# Changing a nanobody against Drosophila Enhancer of rudimentary

Target, Protein enhancer of rudimentary: MSRTILLVHPKKNPRTRTYTEYNSTQKCLDAVCKIYEEHLKRSMPELPTITYDIIQLFDFIDSFVDISCLVYKKSTGSYVPHSKEWIKDKIYEQFRQSALNIK

Starting nanobody, numbered sequentially along its chain: DVQLVESGGGLVQPGGSLRLSCAASGFTSSIDIMGWFRQAPGKEREFIGAIFWKRNIIWYAYSEKGRFTISRDNSKNTLYLQMNSLRPEDTAVYYCAALTGDPLTGEKYSYWGQGTLVTVSS

Backbone model:
């Protein structure tokens, strides 16, 4: 379990910056997906279910001024910073690993 | 148990379009992922793409590049594959597959349909 802090800077105004702590990196990555899902629900409130592809999610992430995270490493006792591209790669890999379990 | 039935395959000319359907029945609340695969004669089974049922996110194999679109109809537990700009090399048996999970044990199970043949030929 790695404590993870998500840092979100969605718009030019620095006052829009937020941070949120999660008990694991997986929960942090899920929260990134949920940000886009909530955006879609607001954009299409008439639909009971929203479906999107991963490229649409990545385009949305790229629309932010910035997004990054800090992952706690118990072995060193410190937080390791990770970029937007790392976040996108981890989301992609999480879904790829799940798909490879179909045998 | 989950049962998957594909439909919509057939003969189509190059440049044409087909829409495949996969109807899921049985213990469908256990489905984590549904996806499309294909197997051309003499070739290994190839992943096309999948939908992560609980997150409603679609993931495509890199080589597909925009000719195929996956979608779902939640009210019918149905997965679709829209195929456009078809080429002779798309000729294959197309399979629907599902991965289920038991939230109590963490056990994962795979289910496959019987396949539907798509032939692209002039």
């Amino acid at each position: 379990m790695s404590r993870t802090i998500l840092l979100v800077h969605p718009k030019k105004n620095p006052r829009t910056r937020t941070y949120t702590e999660y008990n694991s990196t997986q929960k942090c990555l899920d929260a990134v997906c949920k940000i886009y899902e909530e955006h879609l629900k607001r954009s299409m409130p008439e639909l009971p279910t929203i479906t999107y592809d991963i490229i649409q999610l990545f385009d949305f992430i790229d629309s932010f001024v910035d997004i990054s995270c800090l992952v706690y490493k118990k072995s060193t006792g410190s937080y390791v910073p990770h970029s937007k591209e790392w976040i996108k790669d981890k989301i992609y890999e999480q879904f790829r690993q799940s798909a490879l379990n179909i045998k | 148990d989950v049962q998957l039935v594909e439909s919509g395959g057939g003969l189509v000319q190059p440049g044409g379009s087909l829409r495949l359907s996969c109807a899921a029945s049985g213990f469908t609340s256990s489905i984590d992922i549904m996806g499309w695969f294909r197997q051309a004669p003499g070739k290994e089974r190839e992943f096309i793409g999948a939908i992560f049922w609980k997150r409603n996110i679609i993931w495509y194999a890199y080589s597909e590049k925009g000719r195929f679109t996956i979608s779902r109809d939640n009210s019918k537990n149905t997965l679709y594959l829209q195929m456009n700009s078809l080429r002779p090399e798309d000729t294959a048996v197309y399979y629907c597959a599902a991965l289920t999970g038991d939230p109590l044990t963490g056990e994962k199970y795979s289910y496959w349909g019987q396949g539907t043949l798509v032939t692209v030929s002039s």

Nothing here was measured: all structures and effects on binding are a model's predictions.

## Step 1: I57E

Binder I57, in CDR2, rests against target Y52 and F95. Can a charged glutamate take its place?

Result: The variant is inferior by the score and has no reliable pose. Burying a charge against two aromatic rings is probably costly.

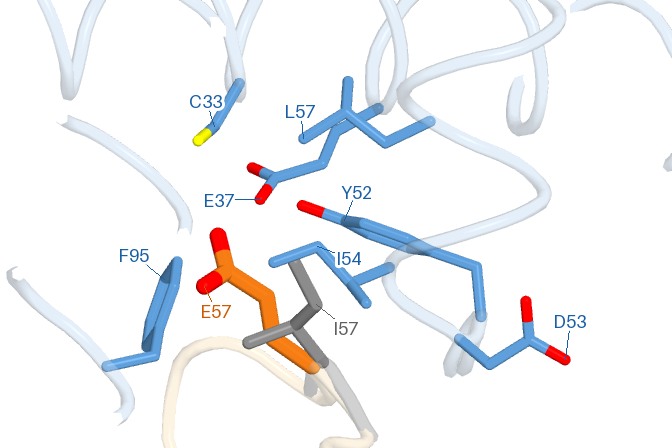
I57E on the earlier pose near target Y52 and F95, with the old side chain gray, the new one orange and target residues blue. Dashes in these pictures mark polar contacts in a single prediction; the text follows the consensus of the predictions, so the two can differ.

## Step 2: R55L/Y109S

Binder R55, in CDR2, forms salt bridges with target D30 and E37, while Y109, in CDR3, has no steady contact. What happens with leucine and serine?

Result: By the score, the pair is inferior. The model cannot place it confidently; lost charge pairing is a plausible cause, though either change could matter.

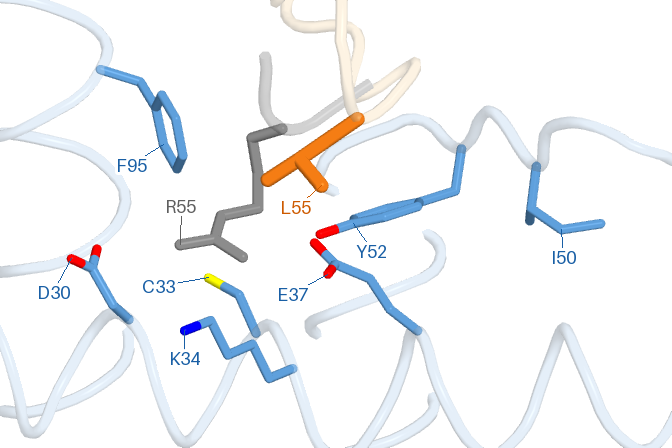
R55L overlaid on the earlier pose, beside target D30 and E37.

## Step 3: R55L/L99Q

Binder L99, in CDR3, touches target N101 and I102. How does glutamine fare there, alongside leucine in place of the salt-bridging R55?

Result: This combination is inferior by the score. Its pose is uncertain, and the two effects cannot be separated.

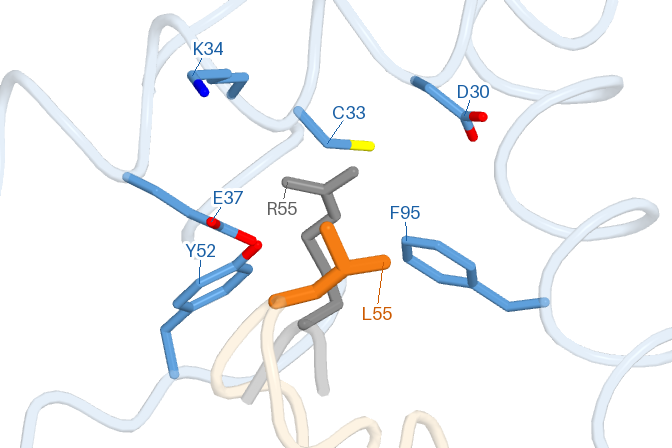
R55L among target D30, C33, K34 and E37.

## Step 4: R55L

What if the only change is leucine for binder R55, the partner of target D30 and E37?

Result: R55L alone is inferior by the score, with no dependable pose. The likely reason is that a short hydrocarbon side chain cannot pair with the two acids.

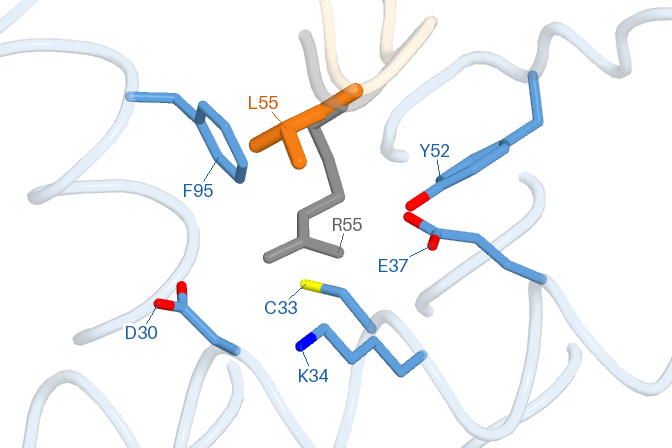
R55L set on the earlier pose, near target D30, E37 and F95.

## Step 5: I58H/L99N

Binder I58, in CDR2, lies against target T51, Y52 and D53, with backbone hydrogen bonds to Y52 and I54. Binder L99 meets target N101 and I102. Do polar side chains suit these positions?

Result: Together they are inferior by the score. No trustworthy pose emerges to show which is responsible.

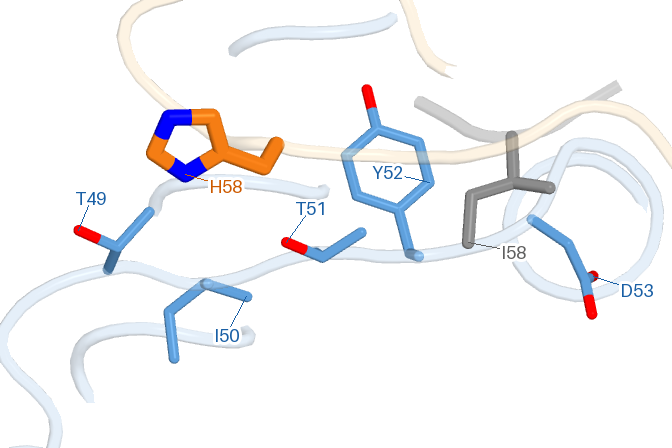
I58H on the earlier pose, beside target T51, Y52 and D53.

## Step 6: R55Q/S110G

Binder R55 pairs with the target's acids, and S110, in CDR3, touches target K103 and hydrogen-bonds to its backbone. Can glutamine and glycine serve instead?

Result: The score rates this variant inferior, and its placement is unresolved. Glutamine is polar but uncharged, so missing salt bridges may be involved; glycine may also loosen CDR3.

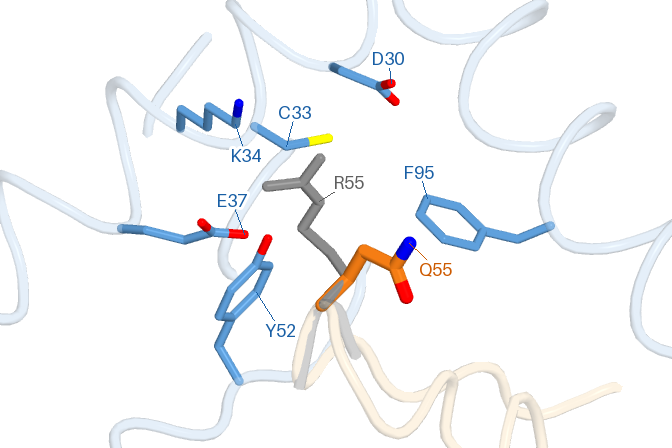
R55Q laid onto the earlier pose, near target D30 and E37.

## Step 7: I57L

Binder I57 contacts target Y52 and F95. What follows from leucine, which has the same size but branches farther from the backbone?

Result: I57L is far superior by the score and replaces the starting design as the incumbent. Leucine touches the same two rings. Elsewhere, binder R55 gains contact with target F95 and binder R72 with target T51, while binder I58 and Y60 lose target T51 and D53, respectively. Leucine's shape probably lets the loop settle more comfortably.

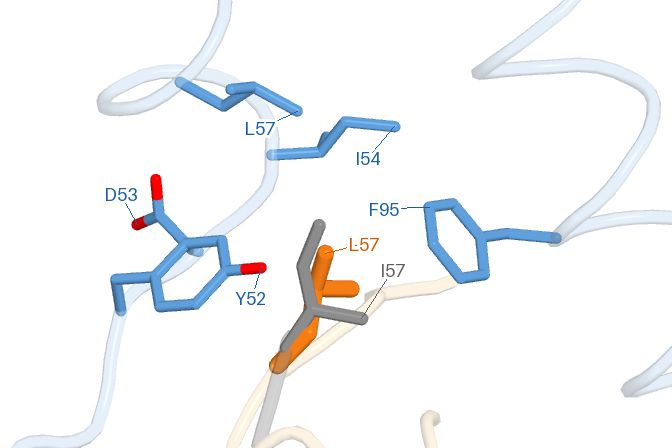
I57L beside target Y52, I54 and F95.

## Step 8: I33H/F52T

Binder I33, in CDR1, touches target S98 and I102; binder F52, in CDR2, covers target F95 and S98. How do histidine and threonine compare?

Result: They are far inferior to the incumbent by the score. The pose shifts, with H33 keeping only target S98 and T52 only target F95. The contacts gained in step 7 vanish, as does that of binder L99 with target N101. Reduced hydrophobic cover over the target helix is a likely cause.

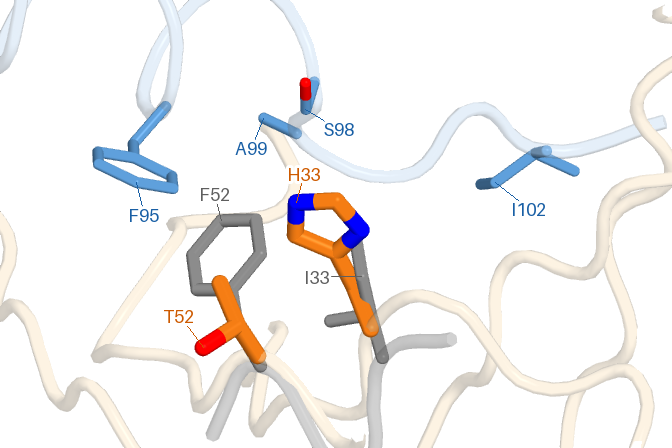
I33H/F52T with target F95, S98 and I102.

## Step 9: F52W/N56L

Binder F52 sits on target F95 and S98. Binder N56, also in CDR2, touches target T51 and pairs its backbone with Y52. What do the bulkier tryptophan and leucine do?

Result: The design is far inferior by the score and lacks a credible pose. Crowding at either position could explain it.

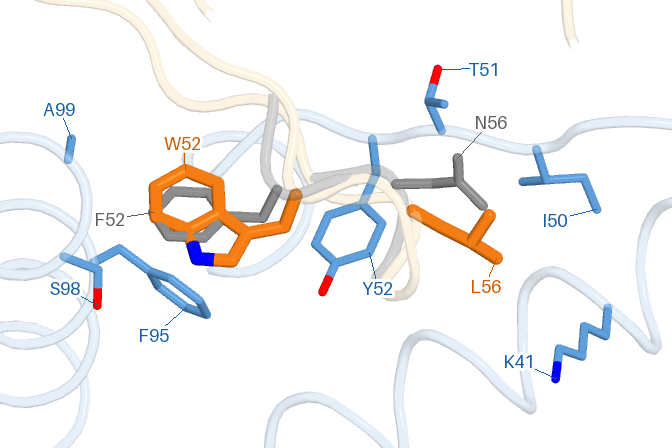
F52W/N56L near target T51, Y52, F95 and S98.

## Step 10: R55K/Y109S

Binder R55 bridges target D30 and E37 and leans on C33 and F95; binder Y109 has no steady partner. What if lysine keeps the charge at 55 while serine takes 109?

Result: By the score, this is far inferior. K55 retains only target F95, and S109 makes no lasting contact, although binder L57 picks up target D53. Charge alone seems insufficient: arginine's reach and broad guanidinium group may be needed, though R55K is not tested alone.

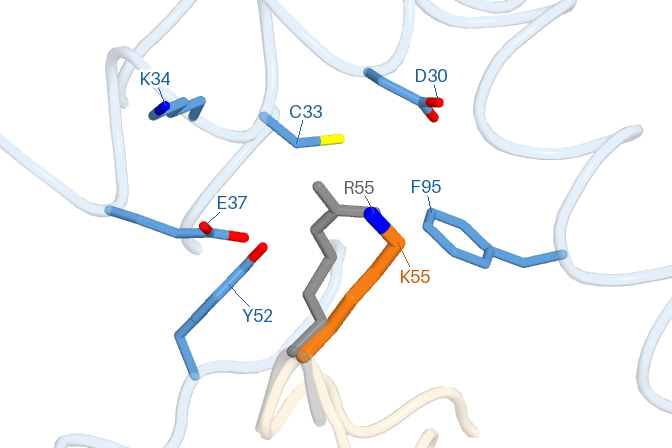
R55K with target D30, E37 and F95.

## Step 11: N56G/L99Q

Binder N56 contacts target T51 and the Y52 backbone, and binder L99 touches target N101 and I102. What comes of removing the first side chain and making the second polar?

Result: Superior by the score, both changes join the incumbent. G56 keeps the backbone bond, and Q99 hydrogen-bonds to the backbone of target N101. Binder F47 gains target L100, binder I58 regains target T51, and binder R72 trades packing against target T51 for a bond to the I50 backbone. Binder N74 loses its bond to target T49. Glycine may ease the CDR2 turn while glutamine adds a polar anchor, but neither can be credited alone.

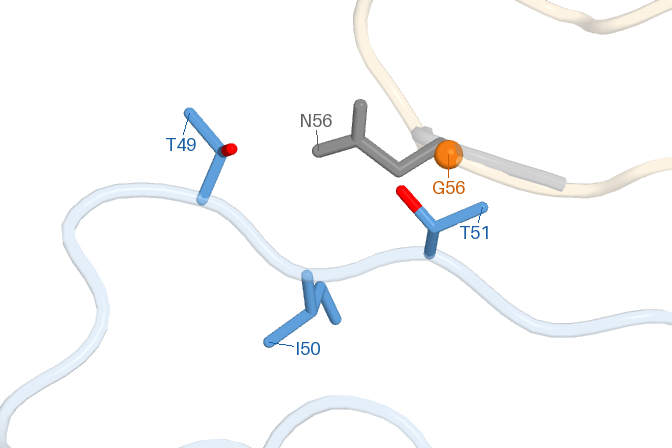
N56G beside target T49, I50 and T51.

## Step 12: Q99Y/S110W

Binder Q99 and S110 hydrogen-bond to the backbones of target N101 and K103, respectively. How does CDR3 fare with aromatic rings at both positions?

Result: The score marks it far inferior. Y99 finds no steady partner, while W110 bonds to the target N101 backbone and touches I102. Binder F47 loses target A99, and binder W112 loses target K103, suggesting that the added bulk disturbs nearby packing.

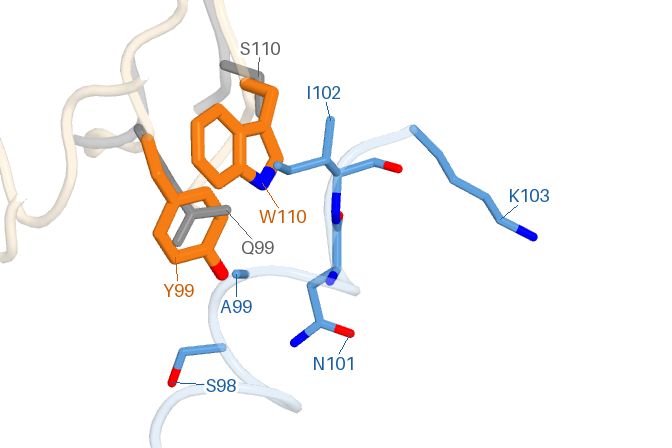
Q99Y/S110W near target N101, I102 and K103.

## Step 13: I58V/S110D

Binder I58 touches target T51 and pairs with the Y52 and I54 backbones, while binder S110 holds target K103. What do a smaller valine and an acidic aspartate bring?

Result: This pair is superior by the score and is carried forward. V58 keeps only the Y52 bond, and D110 has no stable contact. Binder Y109 now touches target N101 and bonds to the A99 backbone, and binder Q99 switches to the target S98 backbone. Binder R72 loses a bond to target T51, and binder W112 leaves target K103. A resettled CDR3 may outweigh these losses, though neither change is isolated.

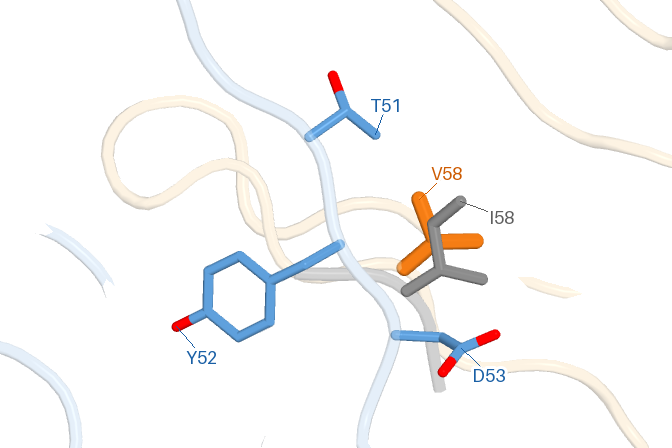
I58V alongside target T51, Y52 and D53.

## Step 14: D32E/R55F

Binder D32, in CDR1, has no steady contact. Binder R55 bridges target D30 and E37 and lies against C33, Y52 and F95. How do glutamate and phenylalanine perform?

Result: The variant is far inferior by the score. E32 stays unengaged, F55 touches target E37 and F95, and binder L57 gains target I54. This packing apparently cannot replace the salt bridges.

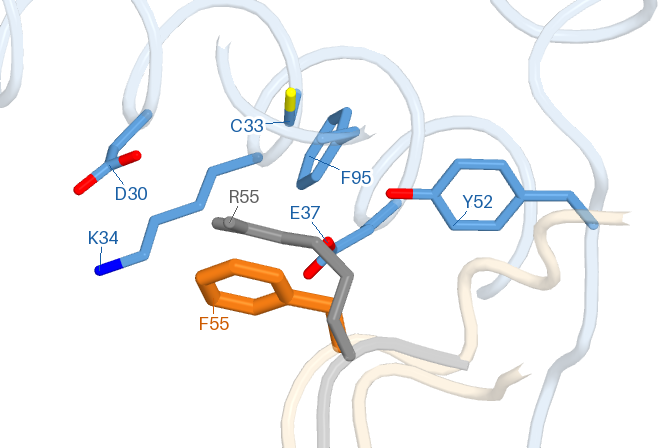
R55F among target D30, E37, Y52 and F95.

## Step 15: R55F

With binder D32 left alone, what does phenylalanine do in place of the salt-bridging R55?

Result: On its own, R55F is far inferior by the score, and no convincing pose is found. As with leucine, the acidic patch probably goes without a partner.

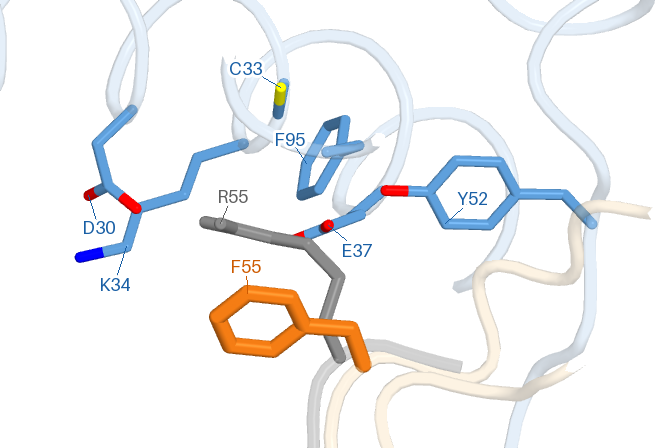
R55F on the earlier pose, beside target D30 and E37.

## Step 16: K54P/R55F

Binder K54, in CDR2, makes no steady contact, while neighboring R55 engages target D30 and E37. What if a backbone-restricting proline accompanies the phenylalanine?

Result: Far inferior by the score, this design also has no reliable pose. R55F could account for that, leaving proline's effect unknown.

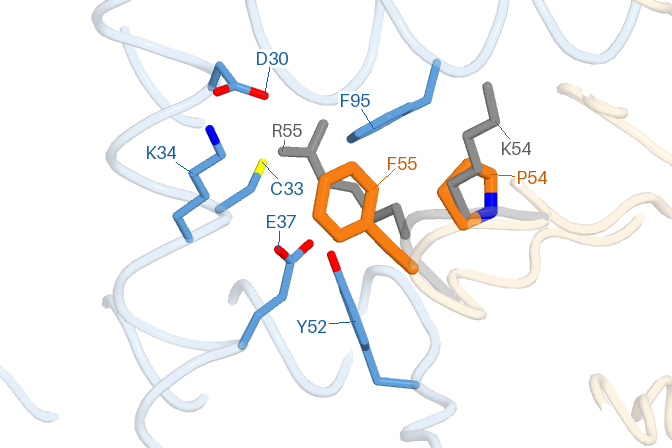
K54P/R55F overlaid on the earlier pose, near target D30, K34 and E37.

## Step 17: M34L

Binder M34, in CDR1, has no steady contact with the target. Does leucine make a difference?

Result: The two designs are about level by the score, so the incumbent stays. L34 makes no lasting contact either, consistent with a conservative swap outside the interface.

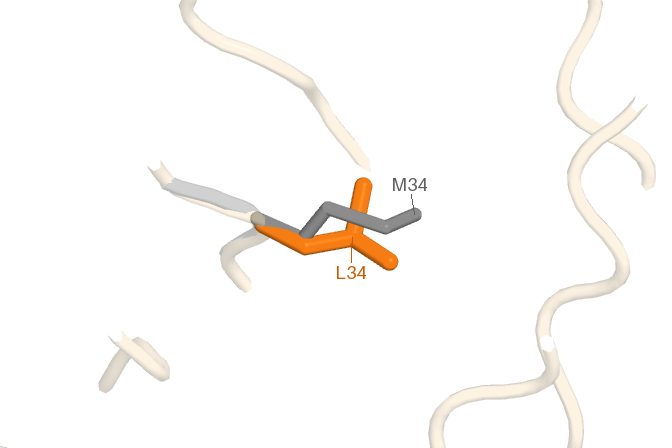
M34L, with no target residue close enough to draw.

## Step 18: L57N

Binder L57 nestles against target Y52 and F95. Can asparagine, similar in shape but polar, fill the role?

Result: L57N is far inferior by the score and cannot be placed with confidence. Taken with I57E and I57L, this suggests that the site needs both hydrophobicity and a suitable shape.

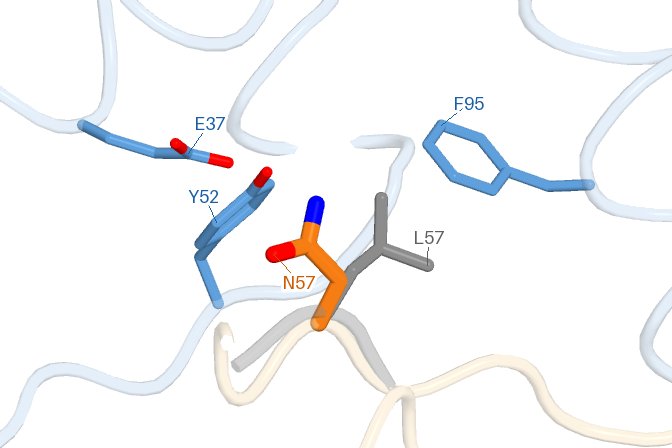
L57N on the earlier pose, near target E37, Y52 and F95.

## The final design and what the target wants

The best design carries N56G/I57L/I58V/L99Q/S110D. It is far superior to the start by the score, and its interface is predicted with confidence.

Final sequence: DVQLVESGGGLVQPGGSLRLSCAASGFTSSIDIMGWFRQAPGKEREFIGAIFWKRGLVWYAYSEKGRFTISRDNSKNTLYLQMNSLRPEDTAVYYCAAQTGDPLTGEKYDYWGQGTLVTVSS

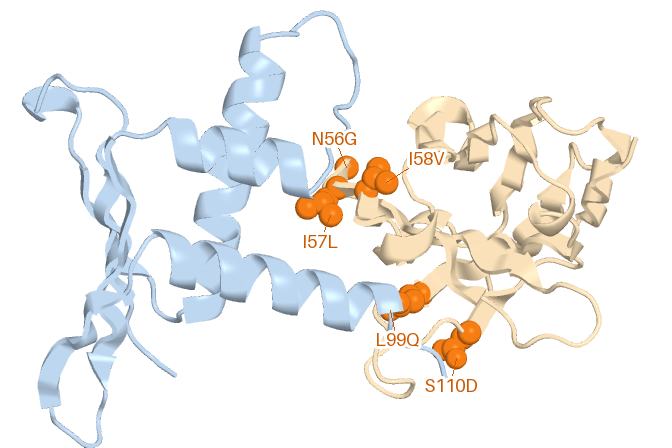
The final complex, with the target pale blue, the binder pale orange and side chains that differ from the start as orange spheres.

The predictions favor an interface built around CDR2. The clearest preferences are arginine at binder 55, reaching target D30 and E37, and leucine at binder 57, against target Y52 and F95. Binder G56 and V58 pair with the target Y52 backbone. Aromatic binder residues F47, F52 and W59 cover the target helix from Y92 to L100, although F47 and W59 are never varied.

In CDR3, the favored design uses Q99 and Y109 to hydrogen-bond to the backbone of target S98 and A99. Binder G56, V58, Q99 and D110 all arrive in paired changes, so their individual value is uncertain.

For predicted binding, avoid replacing binder R55 or putting a polar or charged side chain at 57. On the weaker evidence of paired changes, also avoid polar replacements at binder 33 and 52, extra bulk at 52 and 56, and large aromatics at 99 and 110.